# Reshaping a minibinder against a terminase small subunit

The target is the terminase small subunit from Petrolisthes cinctipes, possibly a single domain of it: MADDDKQMERRAANRGWVTRTSNALADLVAKPDVTTLELEDAIEEFDRRLAALDDTQSAVVMRIVEPDKLETDIEDADRFRRQVRCHRVQASQKLADLLTKTGPPAGPAAHSDNSATDSVMSNII

The starting binder has 65 residues: SSLSSSEEEELIEEEIEMLRDILELLKKKIKKMIESGEADEEQIELNMEIYNKFLERYLKALKKQ

Computed backbone of the complex, before any changes:
């Protein structure tokens, strides 16, 4: 009985962390000047918190005796997970978009300035 | 606002993964009920019905792919 209450409290705390990190992802996605480092760090933190939640969810489910409570608990957990995963998907897409824009640079000669730049460029190098 | 086609596909893949994880967890739970001998047949059958409900959702999710 006391162990069941501790498992429920751990799950509630983990849901709180997942909610906070999901909201942080939504805030970052909305920022026009977000960096790839900021997105990567926030996604990693969300994923870490979701994994901890999944562990406590499994522990709670294994201890539920009553079938109706089992089904309701799984449904509630599934609904919660769906709500928080949308922001993770959007953050992943934003990160991918930024990486495409900041991928390998065009070759040094790809930018066509004007025809006089070759002699100037050789002096700079 | 609205999700792109790529984002919708990723959400479907995540739905399939979630349902697979739910099914594995329920299977583990039912196996432990049988091995312990403490649950009666009615309780096992009710848990199998829950498993089958999520299995049906899993099969439907695979069709979206």
């Amino acid at each position: 009985m006391a162990d069941d209450d501790k498992q429920m409290e751990r799950r509630a705390a983990n849901r709180g962390w997942v909610t906070r990190t999901s909201n942080a992802l939504a805030d970052l996605v909305a920022k026009p000047d977000v960096t790839t480092l900021e997105l990567e760090d926030a996604i990693e933190e969300f994923d870490r918190r979701l994994a901890a939640l999944d562990d406590t969810q499994s522990a709670v489910v294994m201890r539920i005796v009553e079938p109706d409570k089992l089904e309701t608990d799984i449904e509630d957990a599934d609904r919660f997970r769906r709500q928080v995963r949308c922001h993770r998907v959007q953050a992943s897409q934003k990160l991918a978009d930024l990486l495409t824009k900041t991928g390998p640079p065009a070759g040094p000669a790809a930018h066509s300035d004007n025809s006089a730049t070759d002699s100037v460029m050789s002096n700079i190098i | 606002s609205s999700l792109s086609s790529s984002e919708e596909e990723e959400l479907i893949e995540e739905e399939i993964e979630m349902l697979r994880d739910i099914l594995e967890l329920l299977k583990k739970k039912i196996k432990k009920m049988i091995e312990s001998g403490e649950a009666d047949e009615e309780q096992i059958e009710l848990n199998m019905e829950i498993y089958n409900k999520f299995l049906e959702r899993y099969l439907k999710a695979l069709k979206k792919q």

The site is mostly helical. Target residues V61, M62, P67, L70 and I74 offer a hydrophobic surface, followed by acidic E71, E75 and D78, basic R81, R82 and R85, and a patch around V89. The binder meets them with two helices.

All structures and changes in binding here are computed, not measured. Each variant makes replacements in the parent sequence, meaning the best binder so far, and is compared with it.

## 1. E7N/M18L

In the binder's first helix, E7 rests against target V89 and Q93, and M18 against R81 and R82. Predicted affinity is about the same, so the parent stays. N7 has no lasting contact, while L18 keeps both arginines, suggesting that leucine can stand in for methionine.

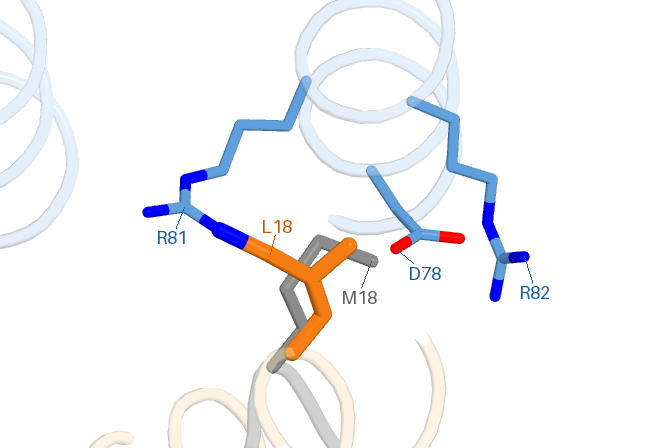
M18L near target D78, R81 and R82, with the old side chain gray, the new one orange and target residues blue. Here and below, any dashes link polar atoms that lie close in one sampled model; a bond that most other predictions lack is treated as absent in the text.

## 2. L3F/L25T

Binder L3, in the opening loop, touches target Q90, while first-helix L25 lies against S58, V61 and M62. Predicted affinity increases, and this becomes the parent sequence. F3 meets target C86 and V89. T25 keeps leucine's neighbors and adds a hydrogen bond to S58. A small hydroxyl group plausibly suits this partly polar spot, though either replacement could be responsible.

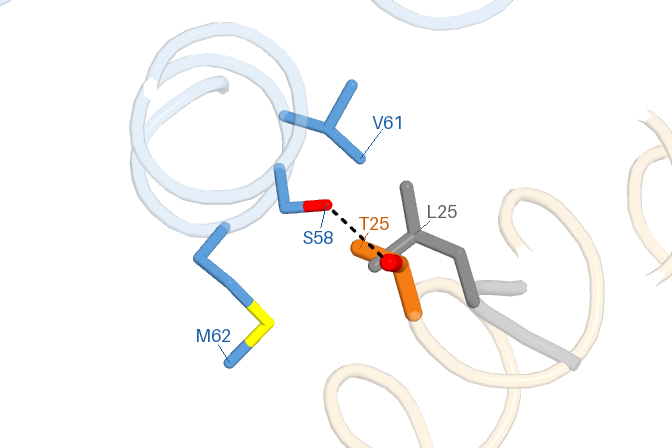
L25T beside target S58, V61 and M62.

## 3. K29Y/K53F

Binder K29, in the first helix, hydrogen-bonds to the target backbone at V61, M62 and I64. Second-helix K53 forms salt bridges with target E71 and E75. Predicted affinity decreases sharply, and the binder cannot be placed reliably. Aromatic rings probably cannot reproduce the lysines' polar interactions.

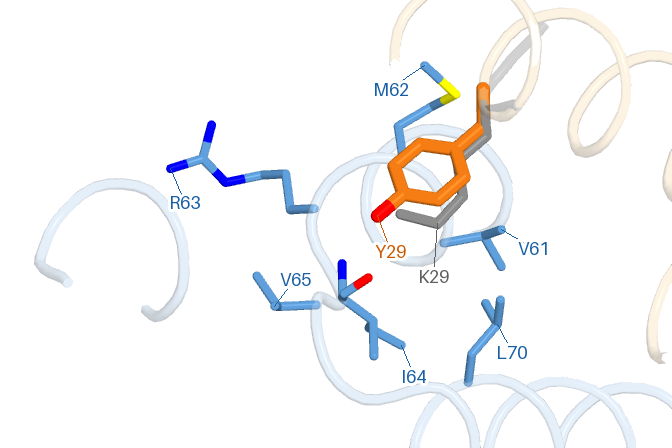
K29Y laid onto the parent's pose, near target V61, M62 and I64.

## 4. E7I/E10Y

Both first-helix glutamates touch target V89; E7 also meets Q93, and E10 hydrogen-bonds to S92. The variant's predicted affinity decreases. I7 keeps only Q93, Y10 lies against R88 and V89, and binder L11 loses V89. The branched and aromatic shapes may fit this patch less well.

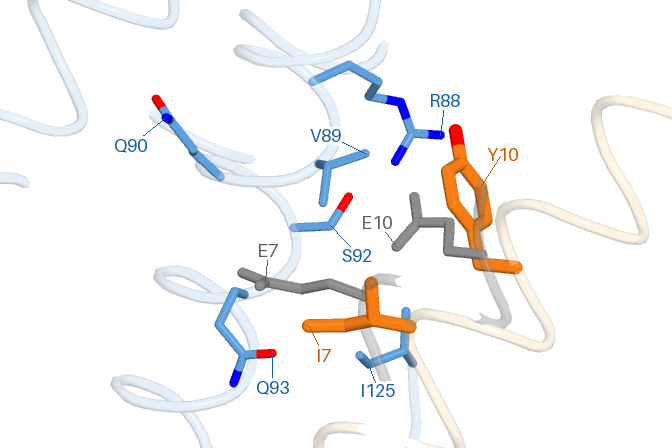
E7I and E10Y near target R88, V89, S92 and Q93.

## 5. S6Q/E7N

Binder S6 grazes target Q93, and its neighbor E7 contacts both Q93 and V89. Here predicted affinity decreases. Q6 remains marginal, N7 holds only V89, and binder K29 loses its hydrogen bond to M62. E7N was tolerated in variant 1, so the cause is unclear.

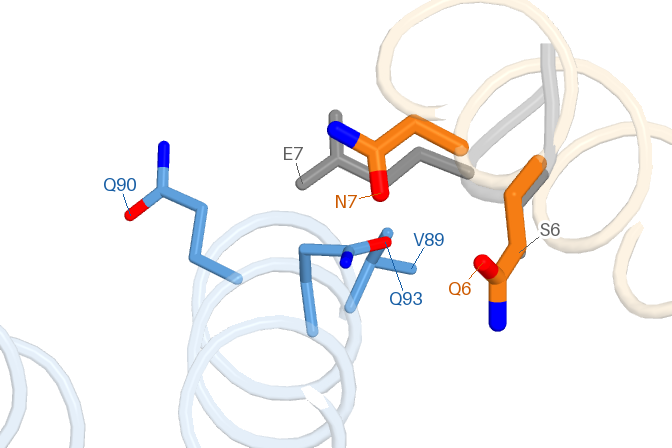
S6Q and E7N near target V89, Q90 and Q93.

## 6. L11P/L46S

Binder L11, in the first helix, touches target V89, and L46, in the second, touches P67. The result is a decrease in predicted affinity. S46 still reaches P67, but binder positions 7, 10 and 11 all lose V89. Proline, lacking a backbone hydrogen-bond donor, may distort the helix.

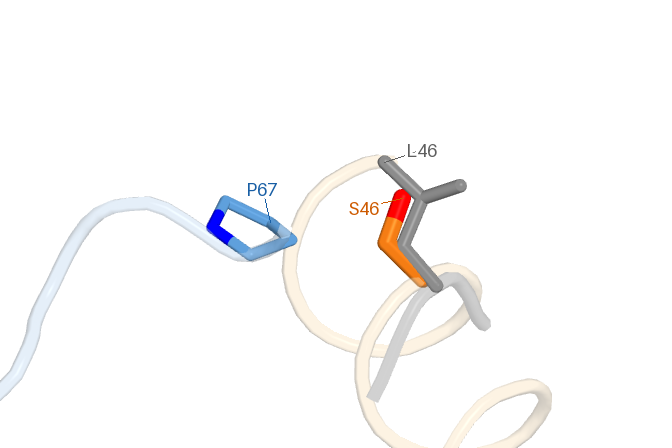
L46S beside target P67.

## 7. E14R/F54Y

Binder E14, in the first helix, forms a salt bridge with target R85, while second-helix F54 covers I74 and E75. Predicted affinity decreases steeply. R14 puts a positive charge beside R85, a likely source of repulsion. Y54 keeps I74 and hydrogen-bonds to E75, but its effect cannot be separated.

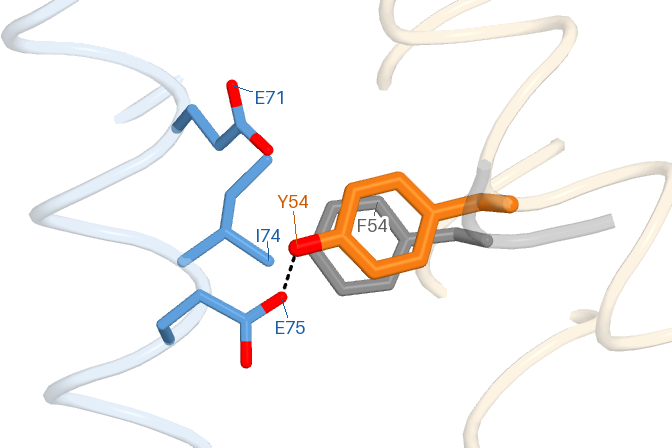
F54Y near target E71, I74 and E75.

## 8. S6H/E10H

Binder S6 skims target Q93, and E10 contacts V89 and S92. A large decrease in predicted affinity follows. H6 stays peripheral, H10 keeps V89 without the S92 hydrogen bond, and binder K29 loses its bond to M62. These modest changes do not fully explain the drop.

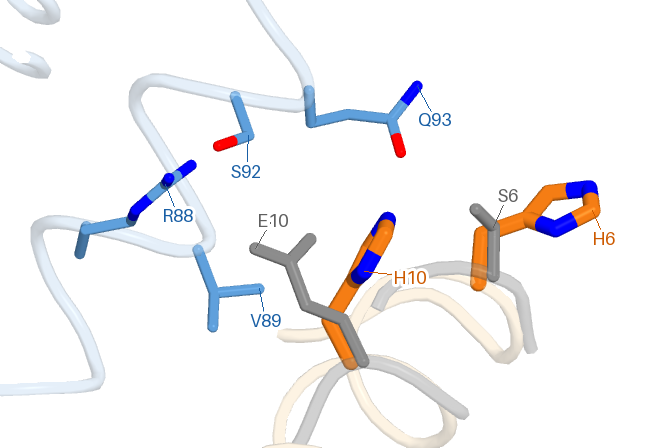
S6H and E10H near target V89, S92 and Q93.

## 9. E10M/E14D

Binder E10 touches target V89 and hydrogen-bonds to S92, while E14 pairs with R85. Predicted affinity increases, and both replacements enter the parent sequence. M10 lies against V89 and S92, and D14 forms salt bridges with both R81 and R85. Flexible, nonpolar methionine may suit the valine, and the shorter acid may sit better between the arginines.

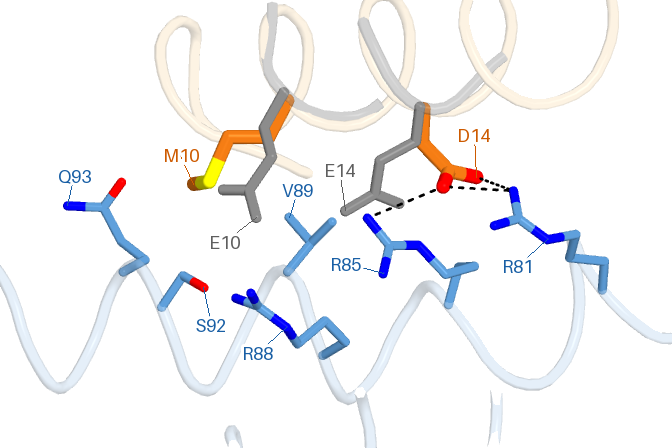
E10M and E14D near target R81, R85, V89 and S92.

## 10. T25H/R57L

Binder T25 nestles against target S58, V61 and M62, and second-helix R57 forms a salt bridge with E75. Predicted affinity decreases greatly, with no trustworthy binding arrangement. Histidine's rigid ring may not fit where leucine and threonine do.

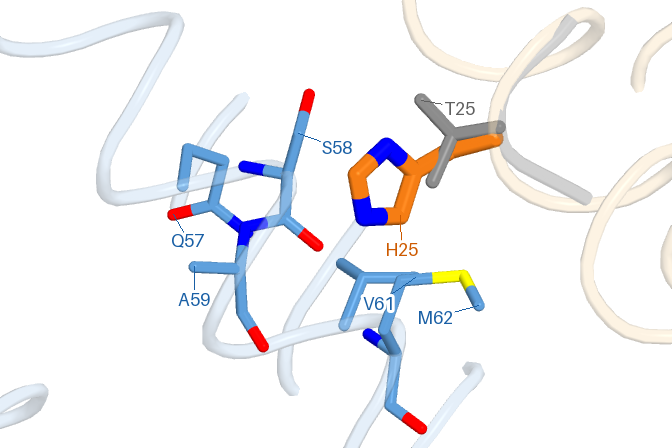
T25H laid onto the parent's pose, near target S58, V61 and M62.

## 11. F54N/R57W

Binder F54 covers target I74 and E75, and R57 pairs with that same glutamate. Predicted affinity decreases by a wide margin. N54 only brushes I74, and W57 finds no stable partner. Losing the phenyl ring's hydrophobic cover is a likely contributor.

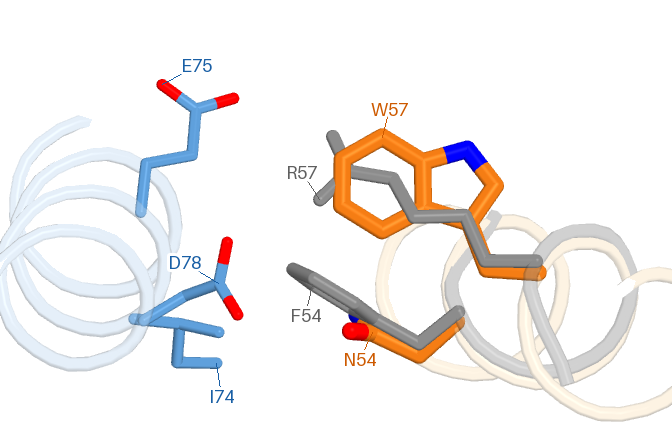
F54N and R57W near target I74, E75 and D78.

## 12. D14E/R57S

Binder D14 bridges target R81 and R85, while R57 pairs with E75. With these replacements, predicted affinity decreases. E14 reaches only R85, S57 makes no lasting contact, and binder K28 and F54 lose M62 and E75, respectively. Several small losses may add up.

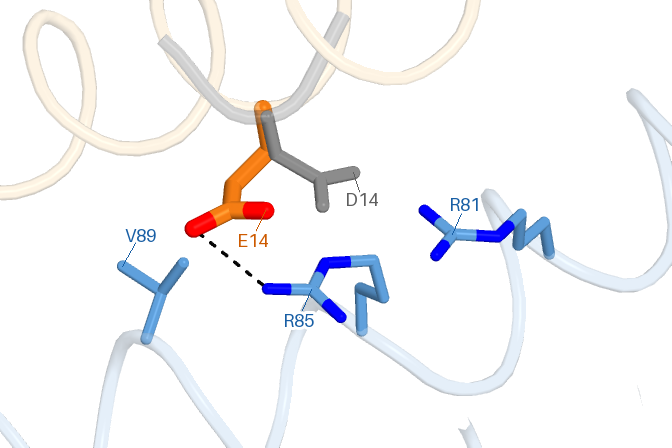
D14E near target R81, R85 and V89.

## 13. D14E/L26W

Binder D14 pairs with target R81 and R85, and L26, further along the first helix, sits against L70 and I74. Predicted affinity decreases sharply, leaving the binder's placement uncertain. Earlier parents accommodated E14, so crowding by tryptophan is the likelier cause.

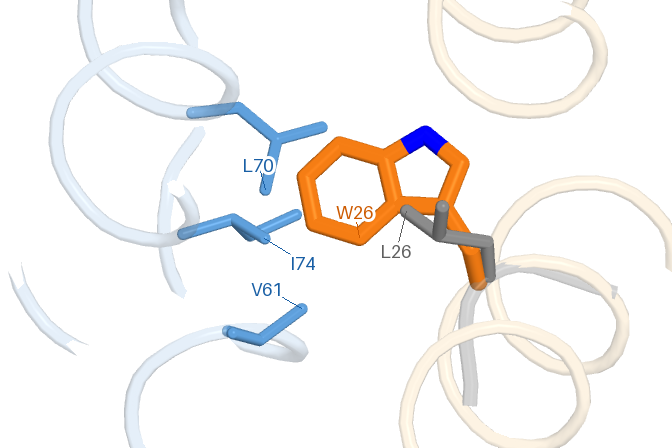
L26W laid onto the parent's pose, near target V61, L70 and I74.

## 14. L46F/F54I

On the binder's second helix, L46 touches target P67, and F54 touches I74 and E75. Predicted affinity decreases. F46 keeps P67, but I54 hardly reaches I74, and binder L26 and K29 both lose L70. Since both replacements are hydrophobic, shape seems to matter.

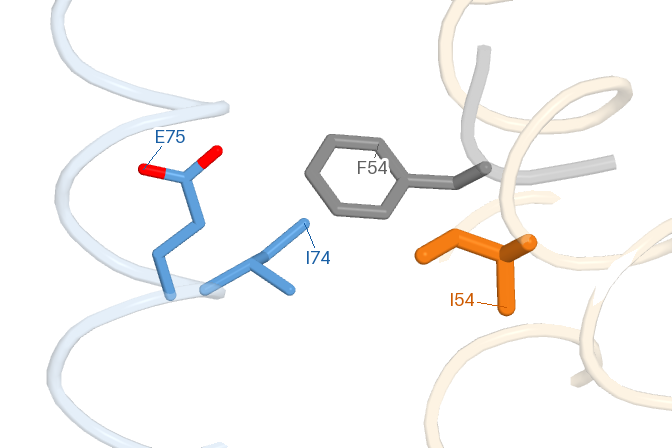
F54I beside target I74 and E75.

## 15. K32L/R57L

Binder K32, in the first helix, only grazes target M62, and R57 forms its salt bridge with E75. Predicted affinity is essentially unchanged, and the parent is kept. L32 remains marginal, while L57 and F54 lose E75. That salt bridge appears dispensable, which points to T25H as the problem in variant 10.

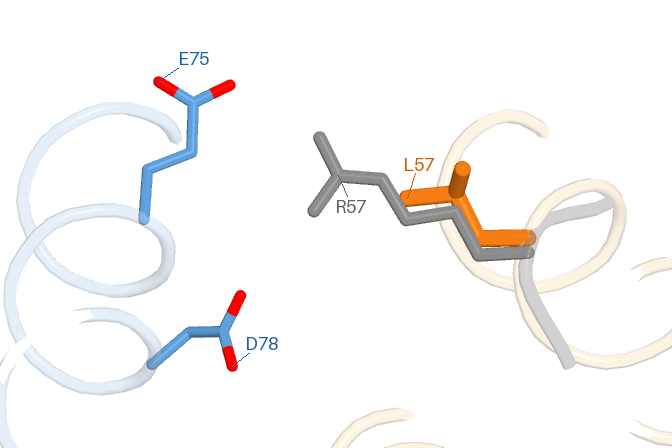
R57L near target E75 and D78.

## 16. D14Y/R57L

Binder D14 pairs with target R81 and R85, and R57 with E75. Predicted affinity holds roughly level, so the parent stays. L57 again has no stable partner, while Y14 lies along target R85, R88 and V89. The ring's packing may compensate for aspartate's salt bridges.

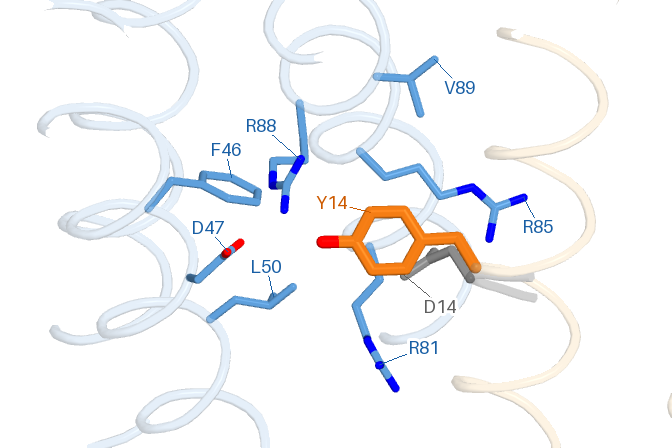
D14Y near target R81, R85, R88 and V89.

## 17. E7D/K29D

Binder E7 touches target V89 and Q93, and K29 bonds to the backbone of V61, M62 and I64. This pair decreases predicted affinity. The binder shifts, D7 loses contact, and D29 hydrogen-bonds to target S58 instead. Aspartate cannot donate hydrogen bonds to backbone carbonyls as lysine does, which may explain the slip.

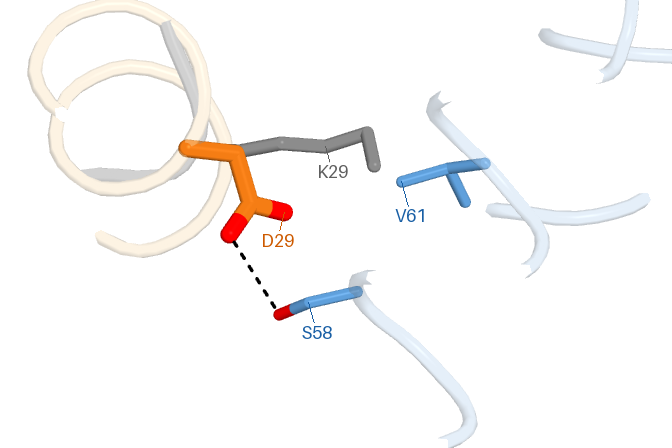
K29D near target S58 and V61, with the parent laid onto the new pose.

## 18. M10Q/I50H

Binder M10 contacts target V89 and S92, and second-helix I50 contacts P67, L70 and E71. Predicted affinity barely moves, and the parent is retained. Q10 has no stable contact and H50 keeps only P67. The binder sits differently, however, so this says little about either position in the parent's arrangement.

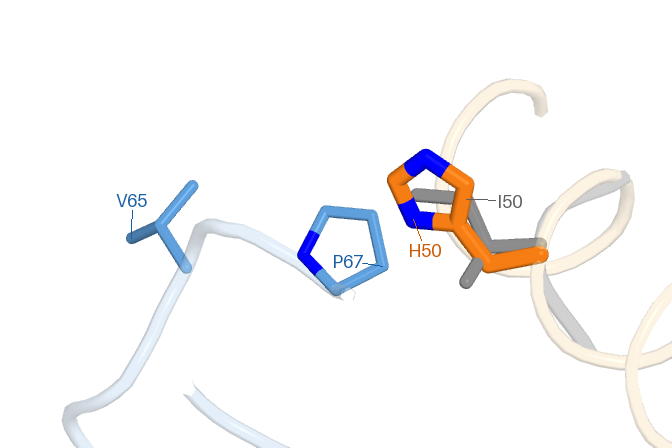
I50H near target V65 and P67, with the parent laid onto the new pose.

## 19. L26I/N47Y

Binder L26 rests on target L70 and I74, while second-helix N47 brushes P67 and L70. Predicted affinity decreases steeply. I26 keeps only I74. Y47 presses against P67 and L70 and hydrogen-bonds to the V65 backbone, but binder T25 loses S58 and M62. The new shapes may push the first helix out of place.

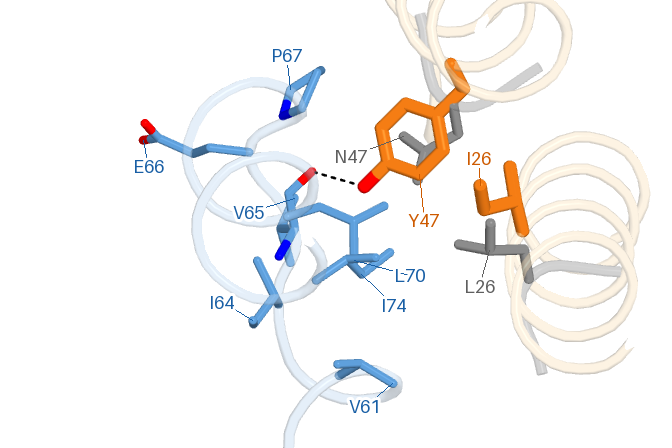
L26I and N47Y near target V65, P67, L70 and I74.

## What this target wants

The best design is variant 9, carrying L3F/E10M/E14D/L25T, with predicted affinity far above the start: SSFSSSEEEMLIEDEIEMLRDILETLKKKIKKMIESGEADEEQIELNMEIYNKFLERYLKALKKQ

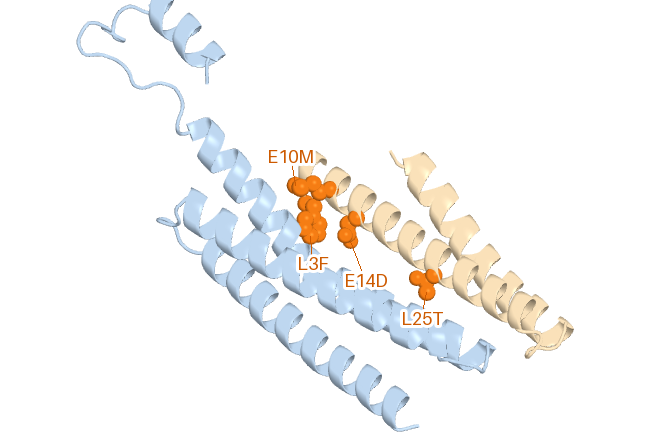
The final complex, with the target pale blue, the binder pale orange and side chains that differ from the start as orange spheres.

Around the target's hydrophobic surface, the predictions favor a close fit: binder T25 bonding to S58, L26 against L70 and I74, K29 reaching the backbone around M62, and F54 covering I74. Binder L46 and I50 add nonpolar contact with P67.

Near target R81 and R85, they favor aspartate at binder position 14, with tyrosine tolerated. Around target C86 and V89, they favor hydrophobic F3 and M10 alongside E7 and L11. The retained replacements came in pairs, so none earns sole credit. Binder positions 32 and 57 accept leucine, as 18 appears to.

The predictions argue against rings at binder positions 25, 26 and 29, an acid at 29, a positive charge at 14, smaller side chains at 54 and proline in the first helix, though each warning is also inferred from paired replacements.